The target is Vng0743h, from an unclassified Halorubrum.

Target sequence: MEDAFVAIDDPDHSSDLLREAAAYAVGADAELVLYFPLTPEEFEESQESLDKIGRVEHKDYADEDAQTVAKQFVDDIAREPLADFDVEYSVVTDVTEEIDAGRIIELAEERGCDHVYTTGRRRSPTGKAMFGDTTQQLILNFSGFVTVRTN

Starting minibinder: SSFVDALERATELVEEIAPEFRAELDEGERVLRVRSGDFEVRIQERSSDPDHTTYRVTTSRDGEPRLIFTVDEYNLLRALALPLIVARR

In silico complex, binder last:
């Protein structure tokens, strides 16, 4: 197990986090797992957006859902940061009220990751879990390496 | 033109999913700006071969770029949805 789990709860600061994880993964001959969660409200808004895009473009998106949109978004934002690295990745989406260290640990272990990359600043427009608490719980409970990008 | 059509569709989407944003076209620069407060999504048409138009999407806060990515015209409207939704975080 040498793969790295990258928790993207703050897309705005994800480029540097992705580059750091990719540099590790190339050196370790490892792959990345990119984790991008939505709140239930964001999931619903994304679903409604597909309906609205369908009306604007006069297309039927019945075969797609908010998780498809989320996967495409992760692919789009990862493309340039990862472009200079010979690394493979997969995307995990999720719908959760708050980021939880137990969930991150569970997913990382299921995917064979011994390295977790996350941001460590306090951020949540929705009032969800603070990174300080999540970061502390990762350090206490994850059997592996935790890399935290601050501020 | 195809850029004007893309602006009209993007404006309709913004009005539907994020009415607090304002869309402004700069036809001379071929740039669409979608703004709310200090947050901006900037869509710039890129030069491409004649059969394939791509768009550079840049998000920024307080004038500092945060995300930069490129999409084709088929994916443009879907690519705008999540930046606008998660901007509220």
């Amino acid at each position: 197990m040498e793969d790295a789990f990258v928790a993207i709860d703050d897309p705005d600061h994800s480029s540097d986090l992705l580059r750091e994880a990719a540099a590790y993964a190339v050196g370790a001959d490892a792959e990345l797992v990119l984790y991008f969660p939505l709140t239930p409200e964001e999931f619903e808004e994304s679903q409604e957006s597909l309906d609205k895009i369908g009306r604007v473009e006069h297309k039927d998106y019945a075969d797609e859902d908010a998780q498809t949109v989320a996967k495409q978004f992760v692919d789009d934002i990862a493309r340039e940061p990862l472009a200079d690295f010979d690394v493979e990745y997969s995307v995990v989406t999720d719908v959760t009220e708050e980021i939880d260290a137990g969930r991150i640990i569970e997913l990382a272990e299921e995917r064979g990751c011994d390295h977790v990359y996350t941001t460590g600043r306090r951020r949540s427009p929705t009032g969800k879990a603070m990174f300080g608490d999540t970061t502390q719980q990762l350090i206490l409970n994850f059997s592996g390496f935790v890399t935290v990008r601050t501020n | 033109s195809s850029f004007v059509d893309a602006l009209e569709r993007a404006t309709e989407l913004v009005e539907e999913i994020a009415p607090e944003f304002r869309a402004e076209l700069d036809e001379g620069e071929r740039v669409l700006r979608v703004r709310s407060g200090d947050f901006e999504v900037r869509i710039q048409e890129r030069s491409s071969d004649p059969d394939h138009t791509t768009y550079r999407v840049t998000t920024s806060r307080d004038g500092e770029p945060r995300l930069i990515f490129t999409v084709d015209e088929y994916n443009l409207l879907r690519a705008l949805a999540l930046p606008l939704i998660v901007a509220r975080r």

Every structure and outcome here is a model's prediction, not a laboratory measurement.

## Candidate 1

With E16W, V71K and R89V, does the binder become less sticky toward the target?

Prediction: Yes, much less. In the binder's first helix, Trp16 loses glutamate's salt bridge to target Arg55. Near the tail, Val89 cannot reproduce arginine's salt bridge to target Glu42 or its hydrogen bonds to the Asp9 and Pro37 backbones. These losses probably outweigh a new bridge from strand residue Lys71 to target Asp76. The starting design remains the running best.

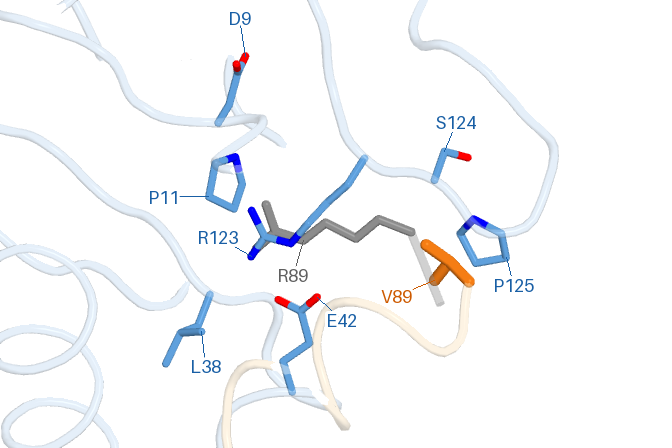
R89V near target Asp9 and Glu42, with the old side chain gray, the new one orange and target residues blue. Here and below, any dashes link polar atoms that lie close in one sampled model; the text counts only contacts that most of the models share.

## Candidate 2

Would you keep or drop R78M, A79Y and R88K?

Prediction: Drop them; binding suffers badly. All lie in the binder's second helix. Arg78 rests on target Leu50 and Tyr61 and pairs with Glu64; uncharged methionine touches only Val69, a plausible cause. Tyr79 reaches target Phe73, and Lys88 preserves the bridge to target Glu45.

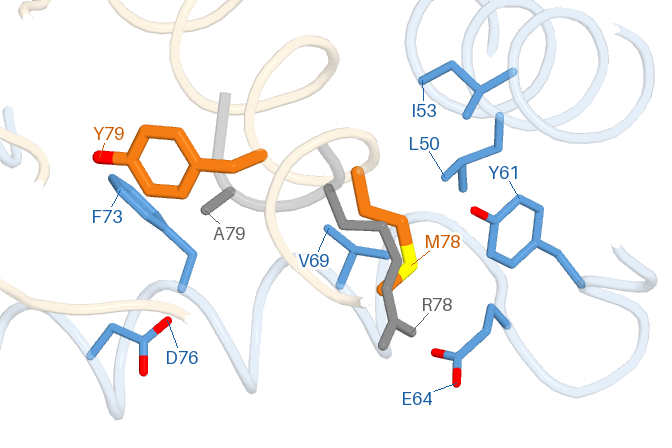
R78M and A79Y among target Leu50, Tyr61, Glu64, Val69 and Phe73.

## Candidate 3

Do I17A and R66Q enhance affinity, reduce it or leave it unchanged?

Prediction: They reduce it. Shortening first-helix Ile17 gives up contact with target Ser49, while strand residue 66 loses its hydrogen bond to target His13. Either could contribute.

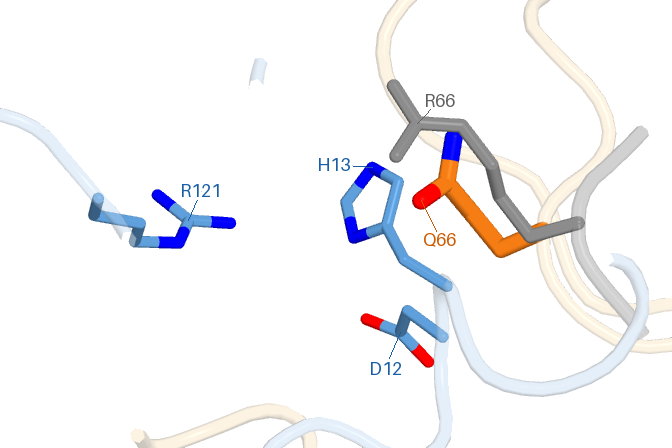
R66Q beside target Asp12 and His13.

## Candidate 4

Do V4I and I85A make the binder less sticky?

Prediction: Yes, far less. Binder position 4 has no lasting target contact either way. Second-helix Ile85 lies against target Glu42, Glu45 and Ser46, which alanine only grazes, so lost packing is the likelier cause.

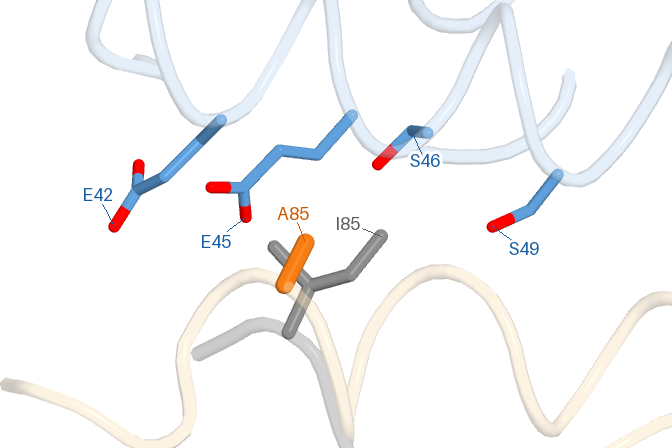
I85A facing target Glu42, Glu45 and Ser46.

## Candidate 5

Are L77K and I85H worth keeping?

Prediction: No; binding weakens sharply. In the second helix, Lys77 forms a salt bridge with target Glu57 but abandons leucine's contacts with Ile53 and Val56. His85 hydrogen-bonds to target Ser49 but leaves Glu42. The new polar contacts apparently cannot replace the nonpolar fit.

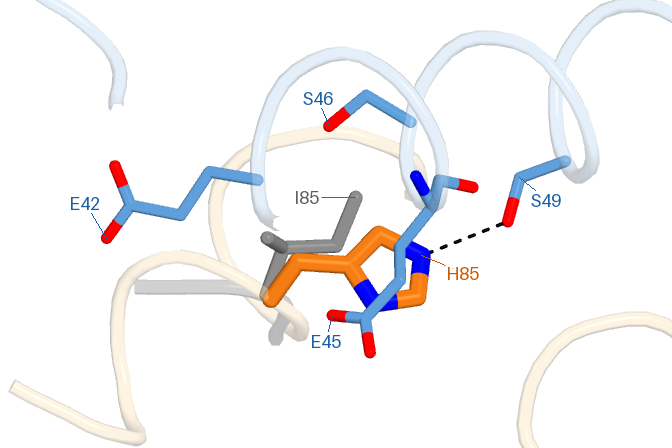
I85H near target Glu42, Glu45, Ser46 and Ser49.

## Candidate 6

How would you categorise the effect of E12I, L13Y and I85A on affinity?

Prediction: Strongly affinity-reducing. In the first helix, position 12 loses target Val56, and Tyr13 trades target Lys52 for Ser49. Ala85 again scarcely reaches the target, adding to the suspicion that this position needs bulk.

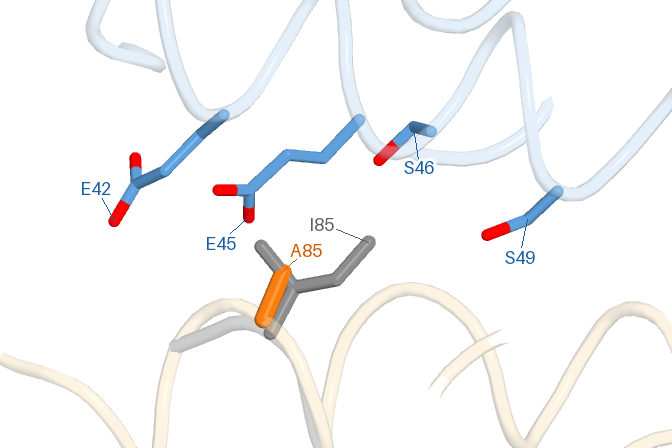
I85A beside target Glu42, Glu45 and Ser46.

## Candidate 7

With F69L and V86F, is the binder less sticky?

Prediction: Yes, less sticky. Strand residue 69 still touches target Asp76 and Ile77. In the second helix, Phe86 meets target Phe36, Leu38, Glu42 and Phe73, where valine made only faint contact. However, binder Arg61 and Arg78 lose their bridges to target Asp12 and Glu64, so the ring may be displacing its neighbours.

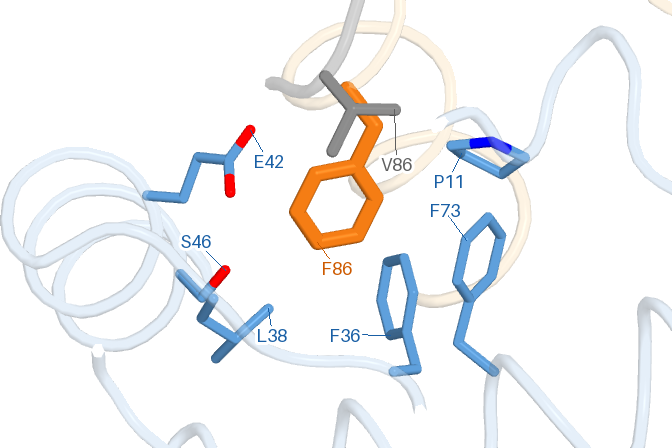
V86F among target Phe36, Leu38, Glu42 and Phe73.

## Candidate 8

Would you keep or drop R9K and V86L?

Prediction: Keep them; binding improves. First-helix Lys9 touches target Val56 as arginine did. Leu86 reaches target Phe73, suggesting that a somewhat longer nonpolar side chain suits this patch, though the two mutations are not separated. The gain comes despite binder Arg61 losing its bridge to target Asp12. This becomes the running best.

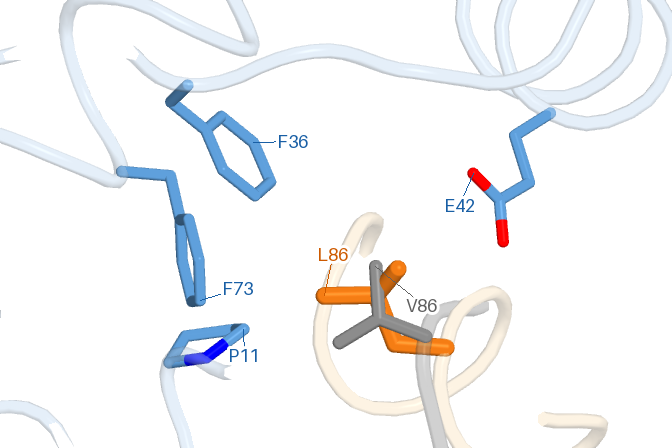
V86L near target Pro11, Phe36 and Phe73.

## Candidate 9

Are R22T and L82M affinity-enhancing, affinity-reducing or affinity-neutral?

Prediction: Roughly neutral, so the running best stands. Strand position 22 stays off the interface. Second-helix Met82 retains leucine's contacts with target Val69, Ala70 and Phe73 and adds Phe36 and Leu38. Either side chain seems to serve this hydrophobic patch.

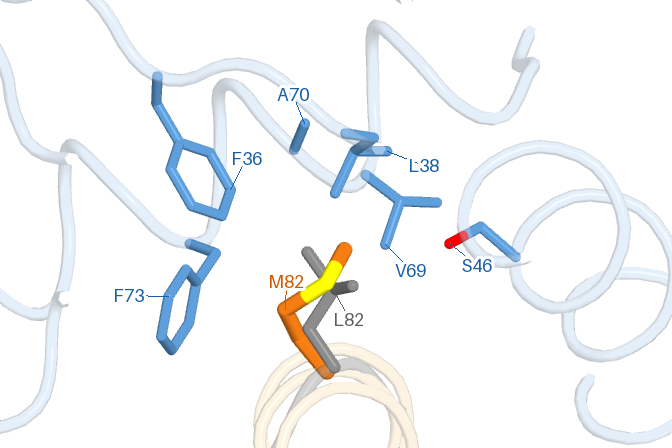
L82M among target Phe36, Leu38, Val69, Ala70 and Phe73.

## Candidate 10

Do L13V, R66V and R88K leave the binder less sticky?

Prediction: No, it becomes stickier, and this is the new running best. Val13 keeps target Ile53 and swaps Lys52 for Val56. Val66 still touches target Asp12 and His13, now bonding to His13 backbone to backbone; valine's preference for strands may help. Lys88 holds the bridge to target Glu45, and binder Arg61 regains target Asp12. No single mutation can take the credit.

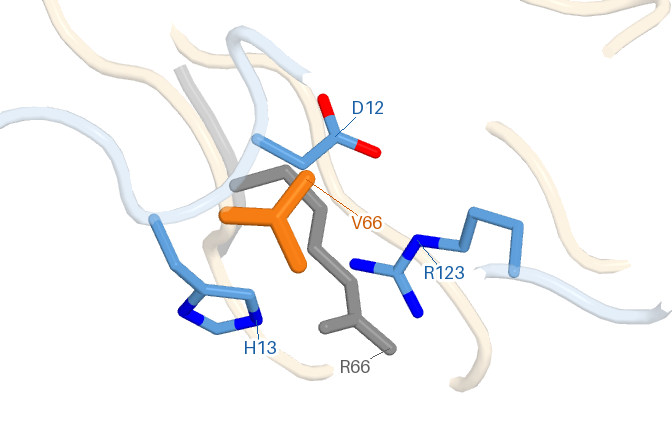
R66V beside target Asp12 and His13.

## Candidate 11

Should A6S, V71T and R78K be kept or dropped?

Prediction: Either way; binding hardly shifts, and the running best stays. First-helix Ser6 is away from the target, and Thr71 only brushes target Asp76. Lys78 reproduces arginine's contacts with target Leu50, Tyr61 and Glu64, suggesting that either long, positive side chain works.

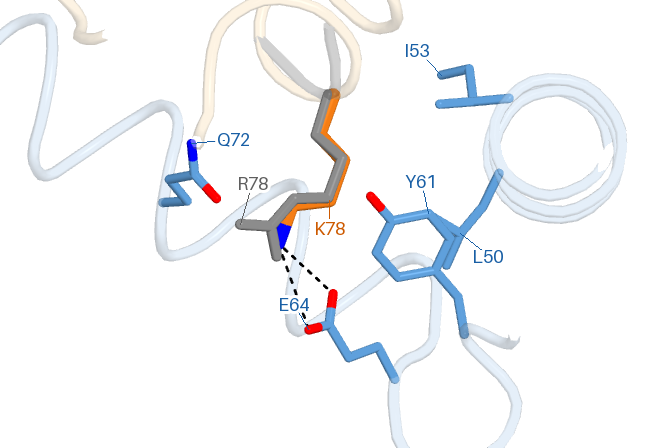
R78K near target Leu50, Tyr61 and Glu64.

## Candidate 12

Which category fits R22T with A81Q: enhancing, reducing or neutral for affinity?

Prediction: Affinity-reducing. Binder Thr22 remains out of contact. Second-helix Ala81 just skims the target, whereas glutamine hydrogen-bonds to target Ser46 and meets Ser49, Leu50, Ile53 and Phe73. Binder Glu16 loses its bridge to target Arg55, but the contacts do not clearly explain the decline.

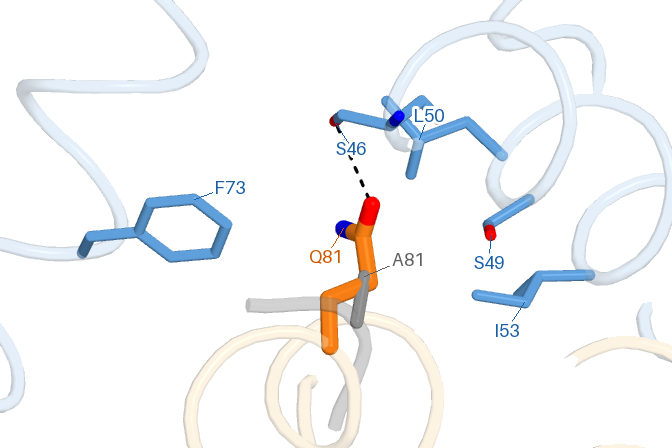
A81Q among target Ser46, Ser49, Leu50, Ile53 and Phe73.

## Candidate 13

With R61Q, V71N and L82M, does the binder lose stickiness?

Prediction: Yes, a great deal. Strand residue 61 loses its bridge to target Asp12, and binder Val66 separates from target His13. Asn71 gains a hydrogen bond to target Asp76, while Met82 trades target Val69 for Phe36. Since L82M was tolerated earlier, suspicion falls on the strand mutations.

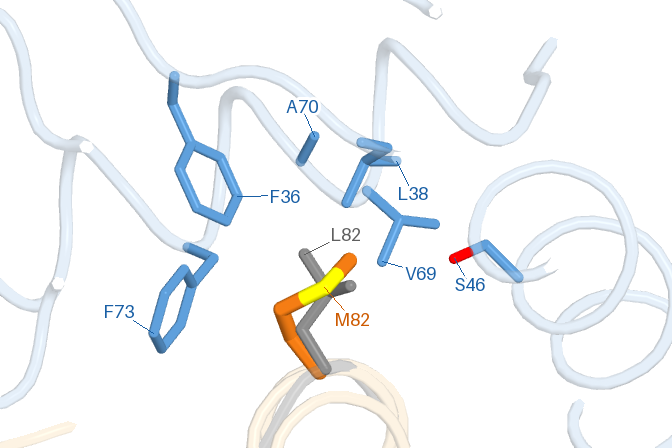
L82M near target Phe36, Leu38, Val69 and Phe73.

## Candidate 14

Would you keep or drop V13T, L86R and R89Y?

Prediction: Drop them; binding suffers. Thr13 loses target Val56. Arg86 leaves target Phe73 and takes over Arg89's bonds to target Glu42 and the Asp9 backbone, while Tyr89 turns to target Glu41 and Glu45. Relocating the arginine seems not to repay the lost hydrophobic contacts.

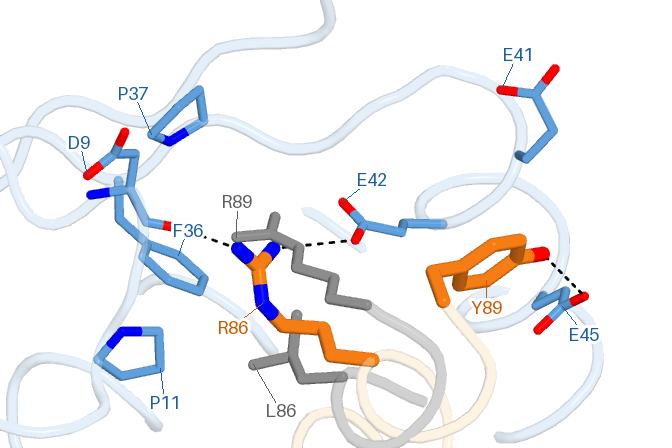
L86R and R89Y near target Asp9, Glu41, Glu42 and Glu45.

## Candidate 15

How would you categorise E64V, A81M and K88E for affinity?

Prediction: About neutral; the running best stays. Binder strand position 64 makes no lasting contact. Met81 nestles against target Ser46, Ser49, Leu50, Ile53 and Val69, while reversing the charge at 88 removes the bridge to target Glu45. The effects may cancel, or both may be small.

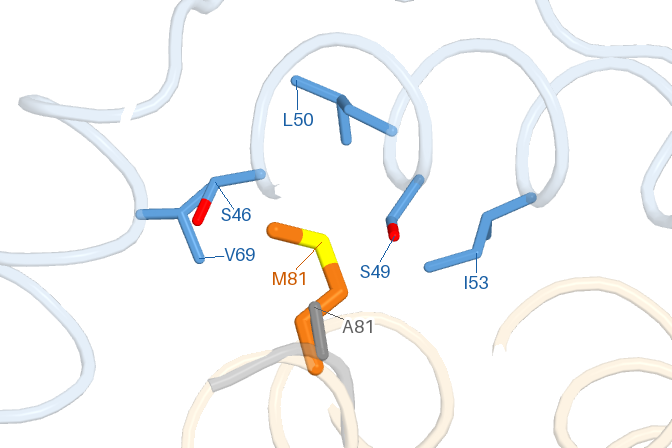
A81M among target Ser46, Ser49, Leu50, Ile53 and Val69.

## Candidate 16

Do A79N and A81Q make the binder less sticky?

Prediction: No, about equally sticky. Asn79 reaches beyond alanine to touch target Gln72 and hydrogen-bond with Asp76, which binder Val71 no longer contacts. Gln81 again bonds to target Ser46. These added contacts bring no clear gain, and the running best is unchanged.

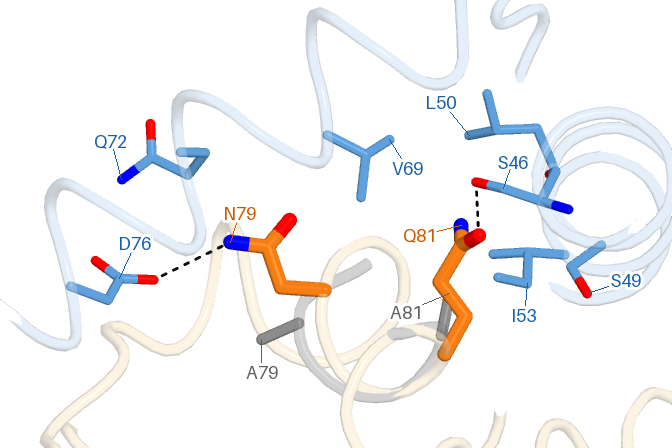
A79N and A81Q near target Ser46, Gln72 and Asp76.

## What the predictions favor

The overall best is candidate 10, carrying R9K, L13V, R66V, V86L and R88K. It has a confidently modelled interface and is predicted to bind far better than the starting design.

Final sequence: SSFVDALEKATEVVEEIAPEFRAELDEGERVLRVRSGDFEVRIQERSSDPDHTTYRVTTSRDGEPVLIFTVDEYNLLRALALPLILAKR

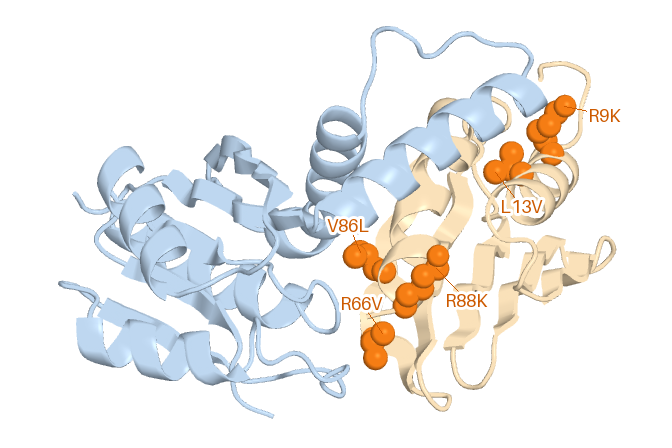
The final complex, with the target pale blue, the binder pale orange and side chains that differ from the start as orange spheres.

The predictions favor a hydrophobic centre around target Phe73, supplied by binder Leu67, Phe69, Leu82, Pro83 and Leu86. Binder Ile85 covers target Glu42, Glu45 and Ser46, and Val13 and Ile17 cover target Ile53. Along the binder's strand, Val66 offers a backbone hydrogen bond to target His13.

Around this centre, they favor complementary charges: binder Arg61 for target Asp12, arginine or lysine at 78 for target Glu64, Arg89 for target Glu42, and binder Glu16 for target Arg55. The bridge from binder Lys88 to target Glu45 looks more dispensable.

They argue against shrinking Ile85, placing polar residues at 77 or 85, using phenylalanine or arginine at 86, and removing the charge at 16, 61, 78 or 89, although each was tested only alongside other mutations. Extra contacts from binder positions 79, 81 and 82 bring no predicted improvement in the combinations tried.